The target is a tautomerase cis-CaaD-like domain-containing protein from leotiomyceta.

Target sequence: MPLWLIFHPDGTFEDDASKAAFSADITKYYTRIGLPAFYVVVNFIKMSENTVWVGGEKPKKPFIRITIDHIAVNLPNDDKIYRKAADGLDAVMKPHIDDKGYRSEFHVNETERRLWKIDGLHAPPFGSEEEKTWARDNRASPWEKSSL

Starting minibinder, the first reference: SEADAFADHVLDGVNFPPGADGPFSFAYTVDLDFDEVVDKSLSDAEYRALFQLRLDAVQRKHRERRAAQ

A model of the two together, with the target as the first chain:
């Protein structure tokens, strides 16, 4: 459901500990409002040398580019809500990016719920009893409308 | 009640049209609209309890407003 594609240069996020710490903070951001933990997918995508260019130049500091897909999310069209959402995501990133001396850019895509499946199943409604089962088990399982 | 006042505040200030009126949209909006100074002093258990009360009120009042239209 939340998908984070973290494009990072050589010399950043090289060890399992740094990836685990960032992934854990990202996961907590979503599980605190009831999403199953396994909905949160984080890909660390290491960029080859000379493949990162910003403003036509190689960055002087490591540059982290993050694409976030909020699948089945459609926030109200409200400037204050959008700013708070972006600030909340930025706060999750800060200990792992800004505090490490890295530069960054991110953006969020909101995508259609009906075009989303996990392990061949449609996800149950948010907050439903079926979703609570998925959260407790931390895995997808069949439910009445999961194959429609 | 405090949760009812919160829900009115949210629904008066934010429009939830079809397509943006799903339960997750409400849950995320409720979490984002917590008072950063006062509400951040809550323990995890206090936060979860208050979050749930506010979410239930927002969803209930949204349904009531739609039914009255």
């Amino acid at each position: 459901m939340p998908l984070w594609l973290i494009f990072h240069p050589d010399g950043t996020f090289e060890d399992d500990a740094s990836k685990a710490a960032f992934s854990a903070d990202i996961t907590k951001y979503y599980t605190r409002i009831g999403l199953p933990a396994f909905y949160v997918v984080v890909n660390f995508i290491k960029m080859s040398e000379n493949t990162v260019w910003v403003g036509g130049e190689k960055p002087k500091k490591p540059f982290i580019r993050i694409t976030i897909d909020h699948i089945a999310v459609n926030l109200p069209n409200d400037d204050k809500i959008y700013r708070k959402a972006a600030d909340g995501l930025d706060a999750v990133m800060k200990p792992h990016i800004d505090d490490k001396g890295y530069r960054s850019e991110f953006h969020v895509n909101e995508t259609e719920r009906r075009l989303w499946k996990i392990d061949g199943l449609h996800a149950p409604p948010f907050g439903s009893e079926e979703e609570k089962t998925w959260a407790r088990d931390n895995r997808a399982s069949p439910w009445e409308k999961s194959s429609l | 009640s405090e949760a009812d006042a919160f829900a009115d505040h949210v629904l008066d200030g934010v429009n939830f049209p079809p397509g943006a009126d799903g339960p997750f949209s409400f849950a995320y909006t409720v979490d984002l609209d917590f008072d950063e100074v006062v509400d951040k002093s809550l323990s995890d258990a206090e936060y979860r309890a208050l979050f749930q009360l506010r979410l239930d009120a927002v969803q209930r009042k949204h349904r009531e407003r739609r039914a009255a239209q």

All structures and binding outcomes here come from computation rather than experiment.

## Candidate 1: Tyr28→Glu and Leu32→Gln

In the binder's second helix, Tyr28 hydrogen-bonds to target Tyr29 and rests against that residue, His70 and Leu75. One turn along, Leu32 covers target Lys84 and Ala85. Following both mutations, the binder is predicted to bind far less tightly. No reliable complex emerges. Polar groups probably suit these packing sites poorly, although the two effects cannot be separated. Neither mutation is kept.

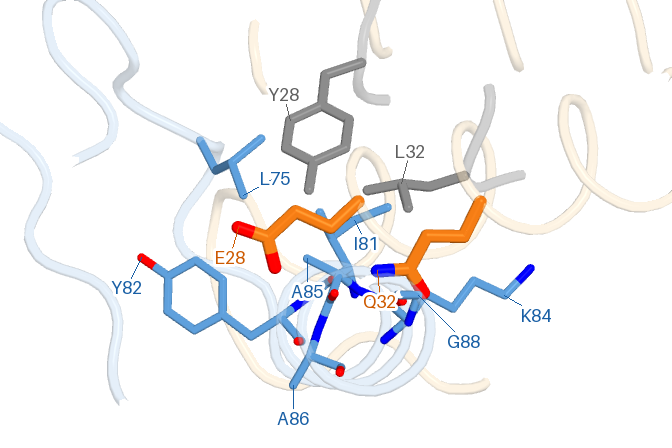
Tyr28→Glu and Leu32→Gln are overlaid on the reference pose near target Leu75, Lys84 and Ala85, with old side chains gray, new ones orange and target residues blue. In every panel, a dashed line is a polar contact in that particular model; the text goes by what most predictions agree on, which may be fewer bonds.

## Candidate 2: Phe24→Met and Ser25→Asp

Early in the same helix, Phe24 nestles among target Met1, Ile33, Leu35, Val73 and Phe126, while Ser25 hydrogen-bonds to the backbone of target Asn74. The pair of mutations seems to leave predicted affinity intact.

Met24 retains only Phe126, and Asp25 grazes Asn74. The hydrogen bonds from binder Gly19 and Tyr28 also disappear. New packing may compensate: binder Tyr28 trades target Tyr29 for Tyr30 and Val73, and binder Arg48 reaches target Ile33. The reference stands.

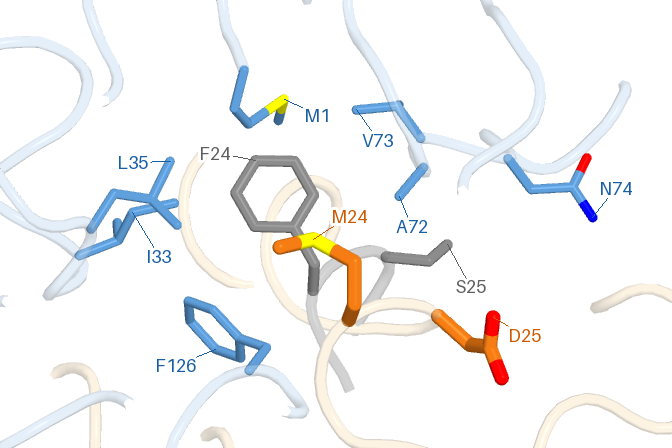
Phe24→Met and Ser25→Asp are shown with target Met1, Ile33, Leu35, Val73, Asn74 and Phe126.

## Candidate 3: Ala27→Thr

Ala27, also in the second helix, sets its methyl group against target Phe126. Once it becomes threonine, the modelled interaction is severely undermined. The binder cannot be placed with confidence. A branched, polar side chain may crowd this spot or destabilize the helix. Alanine stays.

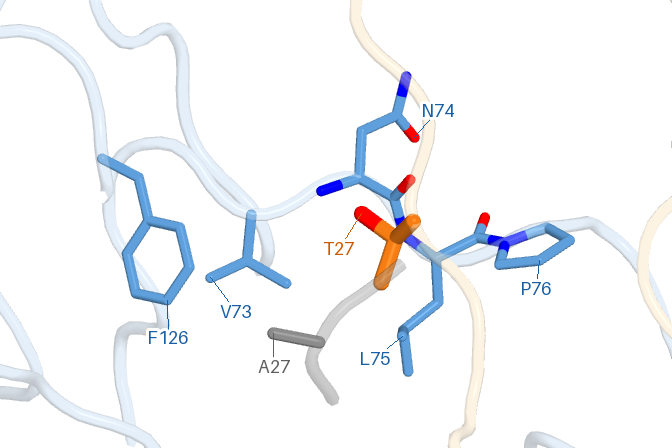
Ala27→Thr is overlaid on the reference pose near target Val73, Asn74 and Phe126.

## Candidate 4: Tyr28→Pro

This mutation changes only binder Tyr28, the partner of target Tyr29, His70 and Leu75. Should it be made, recognition is expected to deteriorate sharply. There is no dependable bound structure to inspect, but proline removes the aromatic ring and cannot donate a backbone hydrogen bond, so both packing and helix may suffer. The candidate is set aside.

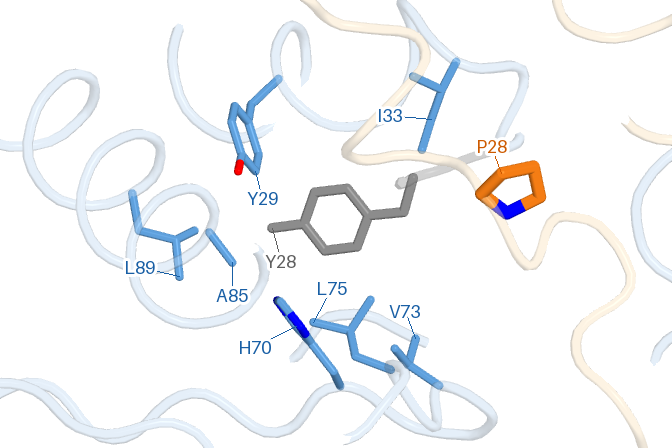
Tyr28→Pro is overlaid on the reference pose near target Tyr29, His70 and Leu75.

## Candidate 5: Gly19→Gln

Gly19 lies in a binder loop, its backbone hydrogen-bonded to target Asn74. The predicted effect of glutamine here is that binding gets neither stronger nor weaker. Gln19 loses the bond and only brushes Asn74, which suggests that this link contributes little. The reference keeps glycine.

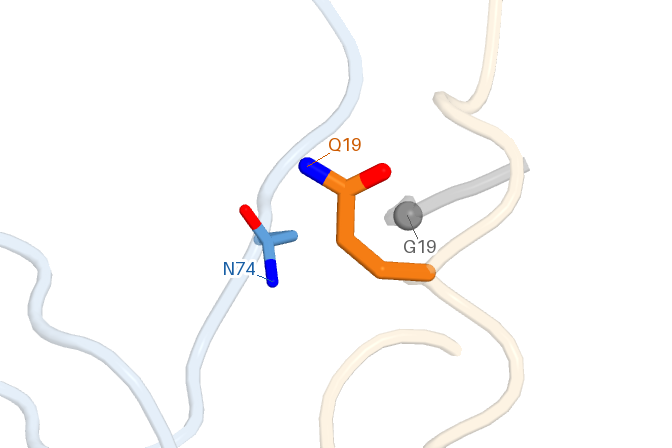
Gly19→Gln is shown beside target Asn74.

## Candidate 6: Asp33→Tyr and Phe51→Leu

Binder Asp33, in the second helix, forms a salt bridge with target Lys84, and Phe51, in the third, leans on target Ile33. Following the two mutations, the binder is predicted to bind far more tightly.

Tyr33 lies against target Ile81 and Lys84, whereas Leu51 scarcely reaches target Arg32 and Ile33. The backbone of binder Gly13 gains a hydrogen bond to target Lys80, and binder Ser25 and Thr29 settle against target Asn74 and Pro76, respectively. A ring covering isoleucine and the hydrocarbon stem of lysine may be worth more than the salt bridge, though this candidate alone cannot apportion credit. It becomes the reference, with both mutations.

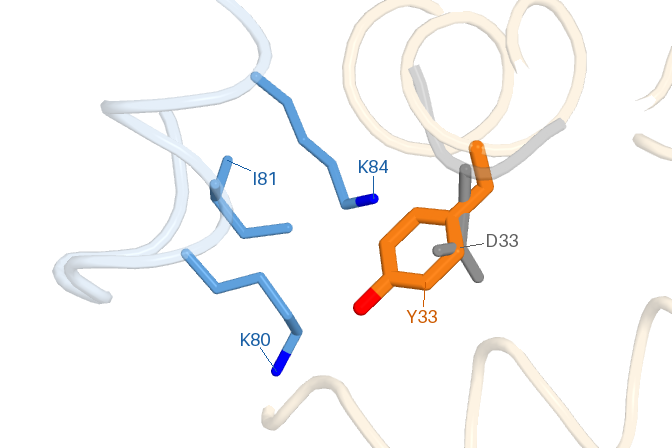
Asp33→Tyr is shown with target Lys80, Ile81 and Lys84.

## Candidate 7: Leu32→Glu and Leu51→Val

Binder Leu32 sits against target Lys84 and Ala85, while Leu51 has only marginal contact with target Arg32 and Ile33. These mutations seem to diminish predicted affinity greatly. No credible binding arrangement results. As in candidate 1, a polar residue at binder position 32 may spoil close packing, even with a lysine nearby, but valine could share the blame. Both are dropped.

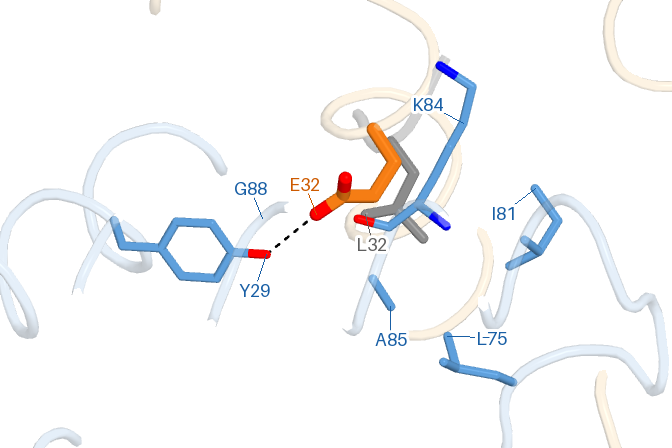
Leu32→Glu is shown with target Tyr29, Leu75, Lys84 and Ala85.

## Candidate 8: Tyr47→Trp

Tyr47, in the binder's third helix, lies along target Arg32. Once tryptophan replaces it, the computed interaction is badly undermined.

Trp47 still meets Arg32, but binder Asp35 loses its salt bridge to that arginine. Binder Gly13 also loses its bond to target Lys80, and Ser25 its packing against target Asn74. The bulkier ring may shift the whole binder. Tyrosine is retained.

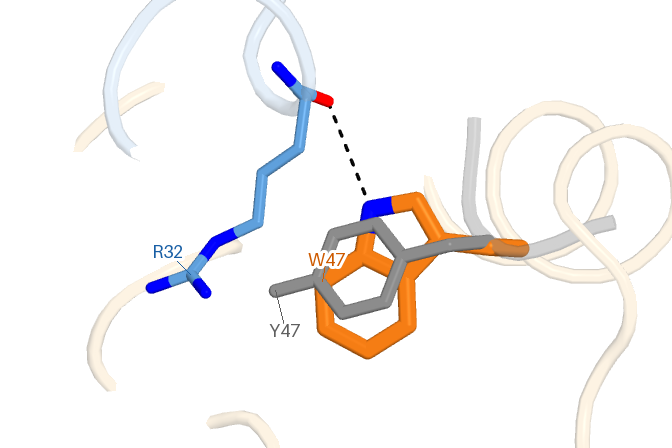
Tyr47→Trp is shown beside target Arg32.

## Candidate 9: Pro23→Thr and Asp31→Met

Pro23, in the loop before the binder's second helix, touches target Phe126, and Asp31, within that helix, touches target Ile33. Should both mutations be made, recognition is expected to improve.

Met31 spreads across target Tyr29, Arg32 and Ile33. Thr23 only skims Phe126, and binder Tyr33 slips off target Ile81. A flexible nonpolar chain plausibly suits this patch better than a carboxylate, although neither mutation is tested alone. Both enter the new reference.

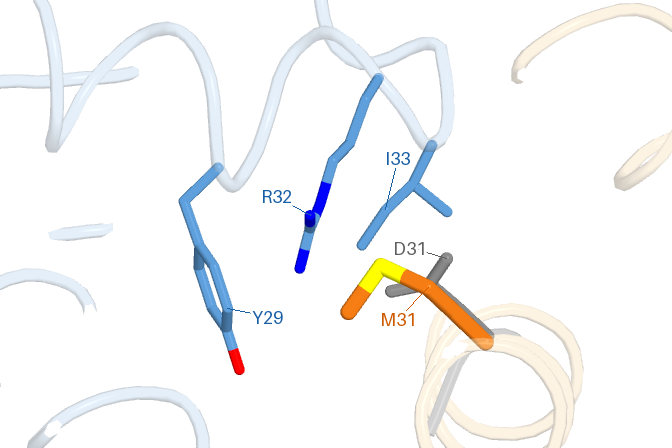
Asp31→Met is shown with target Tyr29, Arg32 and Ile33.

## Candidate 10: Glu36→Asp

Glu36, late in the binder's second helix, both rests against target Lys84 and pairs with its charge. With aspartate, predicted binding is neither stronger nor weaker. The shorter chain gives up the packing but keeps the salt bridge, so the extra reach appears dispensable. The reference is unchanged.

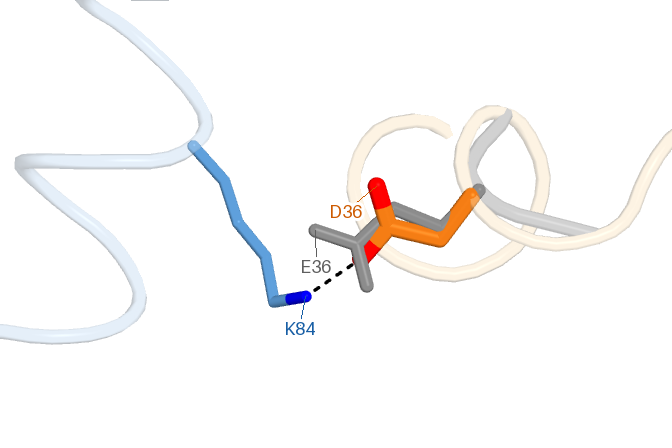
Glu36→Asp is shown beside target Lys84.

## Candidate 11: Asn15→Tyr

Binder loop residue Asn15 makes only glancing contact with target Pro76. Following the mutation, the binder is predicted to bind about as tightly as the reference. Tyr15 is just as peripheral, though binder Tyr33 regains target Ile81. The added ring apparently finds little surface to cover and is not carried forward.

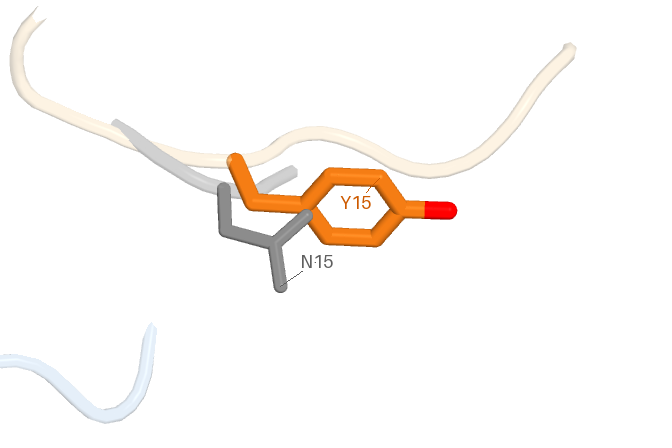
Asn15→Tyr is shown with no target residue close enough to draw.

## Candidate 12: Leu51→Phe

In the current reference, binder Leu51 rests on target Ile33. Restoring phenylalanine seems to enhance predicted affinity.

Phe51 has the same partner, while binder Met31 and Glu36 lose packing against target Arg32 and Lys84, respectively. These contacts do not explain the gain, though the ring may cover Ile33 more fully. The result also points to Tyr33 as the likely source of the gain in candidate 6. This candidate becomes the reference.

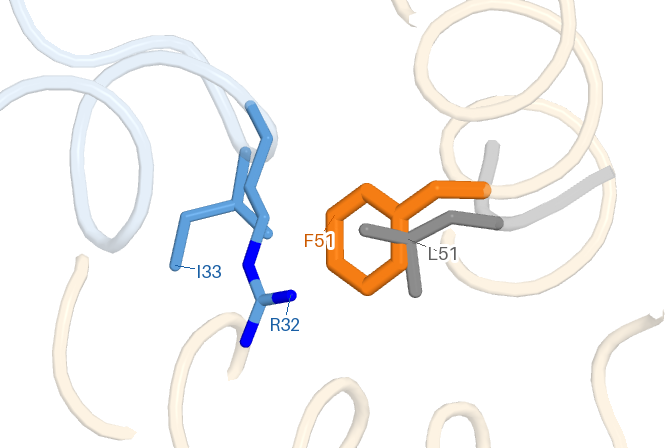
Leu51→Phe is shown with target Arg32 and Ile33.

## Candidate 13: Phe24→Tyr and Tyr28→Phe

Binder Phe24 occupies the nonpolar cluster around target Leu35, and Tyr28 engages target Tyr29, His70 and Leu75. Once the first ring gains a hydroxyl and the second loses one, the modelled interaction is undermined.

Tyr24 leaves target Ile33, meets Ala72 and hydrogen-bonds to Glu131. Phe28 abandons its former site for target Met1, Tyr30, Ile33, Leu35 and Val73. Despite new contacts with target Arg32 and Phe126, binder Phe16, Ser25 and Thr29 lose packing on the target loop bearing Asn74 and Pro76. The rearrangement probably costs more than it returns, and neither mutation is kept.

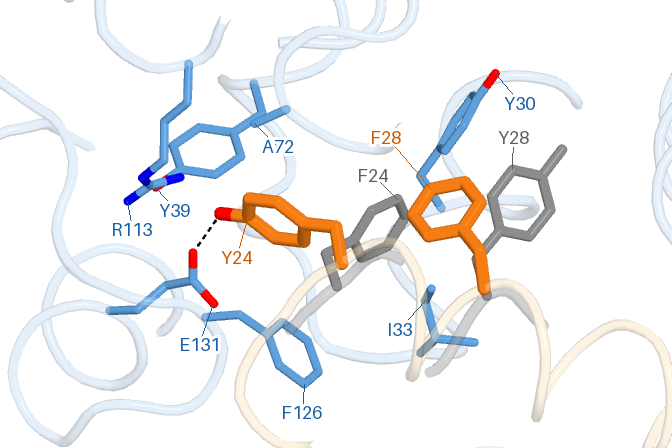
Phe24→Tyr and Tyr28→Phe are shown with target Tyr30, Ile33, Ala72, Phe126 and Glu131.

## Candidate 14: Asp35→Gln and Glu36→Ser

These acids in the binder's second helix form salt bridges, Asp35 with target Arg32 and Glu36 with target Lys84. Should both be replaced, recognition is expected to deteriorate. The neutral side chains make only faint contact with those partners, so lost charge pairing at one or both sites is the likely cause. The acids stay.

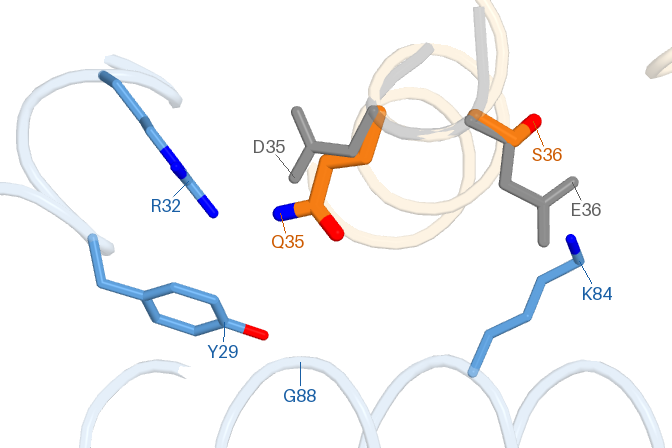
Asp35→Gln and Glu36→Ser are shown with target Tyr29, Arg32, Lys84 and Gly88.

## Candidate 15: Tyr28→Met

Binder Tyr28 still contacts target Tyr29, His70 and Leu75, with a hydrogen bond to the first. The predicted effect of methionine is that binding gets neither stronger nor weaker. Met28 turns to target Val73, and binder Met31 regains target Arg32. A long, helix-friendly nonpolar chain can apparently stand in for both ring and hydrogen bond. The reference keeps tyrosine.

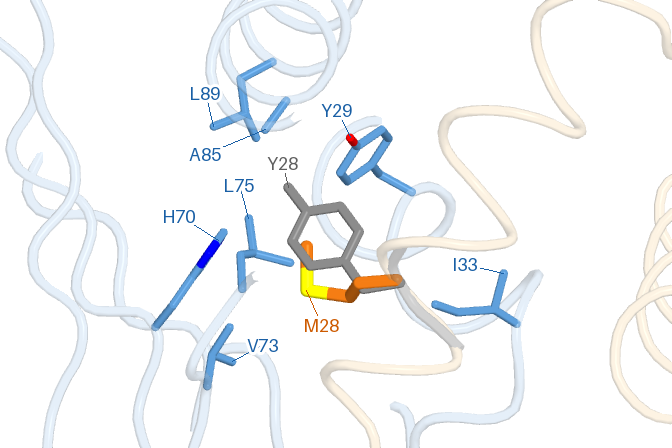
Tyr28→Met is shown with target Tyr29, His70, Val73 and Leu75.

## Candidate 16: Tyr28→Thr

The same tyrosine, spanning target Tyr29, His70 and Leu75, now becomes threonine. Following this mutation, the binder is predicted to bind far less tightly. Thr28 reaches only Leu75, although binder Met31 and Glu36 recover some packing. Unlike methionine, threonine is short, polar and branched near the backbone, so it probably underfills the site and may weaken the helix. It is not adopted.

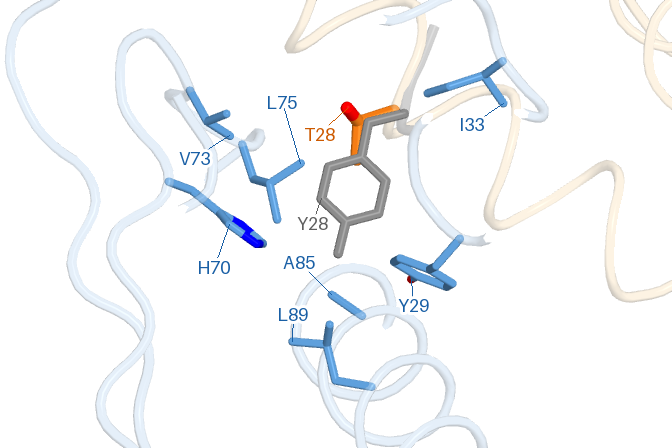
Tyr28→Thr is shown with target Tyr29, His70, Val73 and Leu75.

## Candidate 17: Gly13→Glu and Ala45→Glu

Gly13, in the binder's first helix, hydrogen-bonds through its backbone to target Lys80. Ala45, in the third, has no lasting target contact. The mutations seem to leave predicted affinity intact. Glu13 loses the bond and only grazes target Asp78 and Lys80, while Glu45 remains unengaged, suggesting that both sites are peripheral. The reference stands.

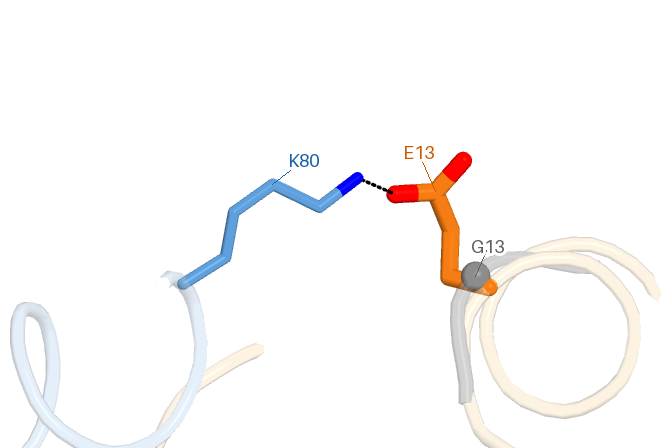
Gly13→Glu is shown beside target Lys80.

## What the target favors

Candidate 12 is the best design overall and is predicted to bind far more tightly than the start, from which it differs by Pro23→Thr, Asp31→Met and Asp33→Tyr.

Final sequence: SEADAFADHVLDGVNFPPGADGTFSFAYTVMLYFDEVVDKSLSDAEYRALFQLRLDAVQRKHRERRAAQ

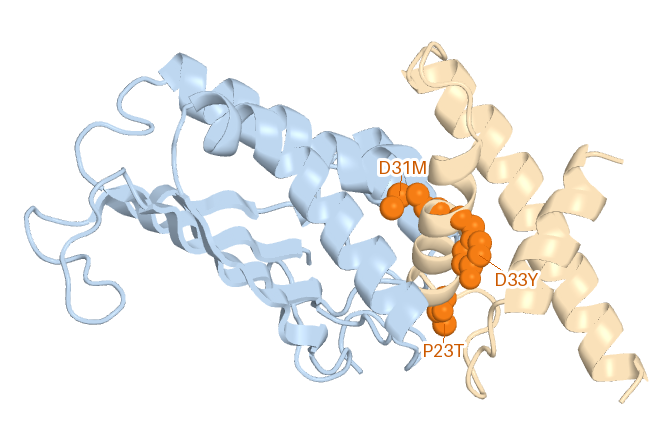
The final complex shows the target in pale blue and the binder in pale orange, with side chains that differ from the start as orange spheres.

The predictions favor a binder whose second helix presents a largely nonpolar face. Phe24 fills the cluster around target Leu35, small Ala27 fits against target Phe126, and position 28 takes a large side chain, either tyrosine or methionine. Paired mutations lend less direct support to Met31 against target Tyr29 and Ile33, Leu32 against target Lys84 and Ala85, and Tyr33 over target Ile81 and Lys84.

Around this face, the predictions favor keeping the acidic pair at binder positions 35 and 36, opposite target Arg32 and Lys84. In the third helix they prefer tyrosine to tryptophan at 47, and phenylalanine to leucine at 51. Binder positions 13, 15, 19 and 45 tolerate the changes tried. The models disfavor threonine at 27, proline or threonine at 28, Tyr24 combined with Phe28, and probably polar residues at 32.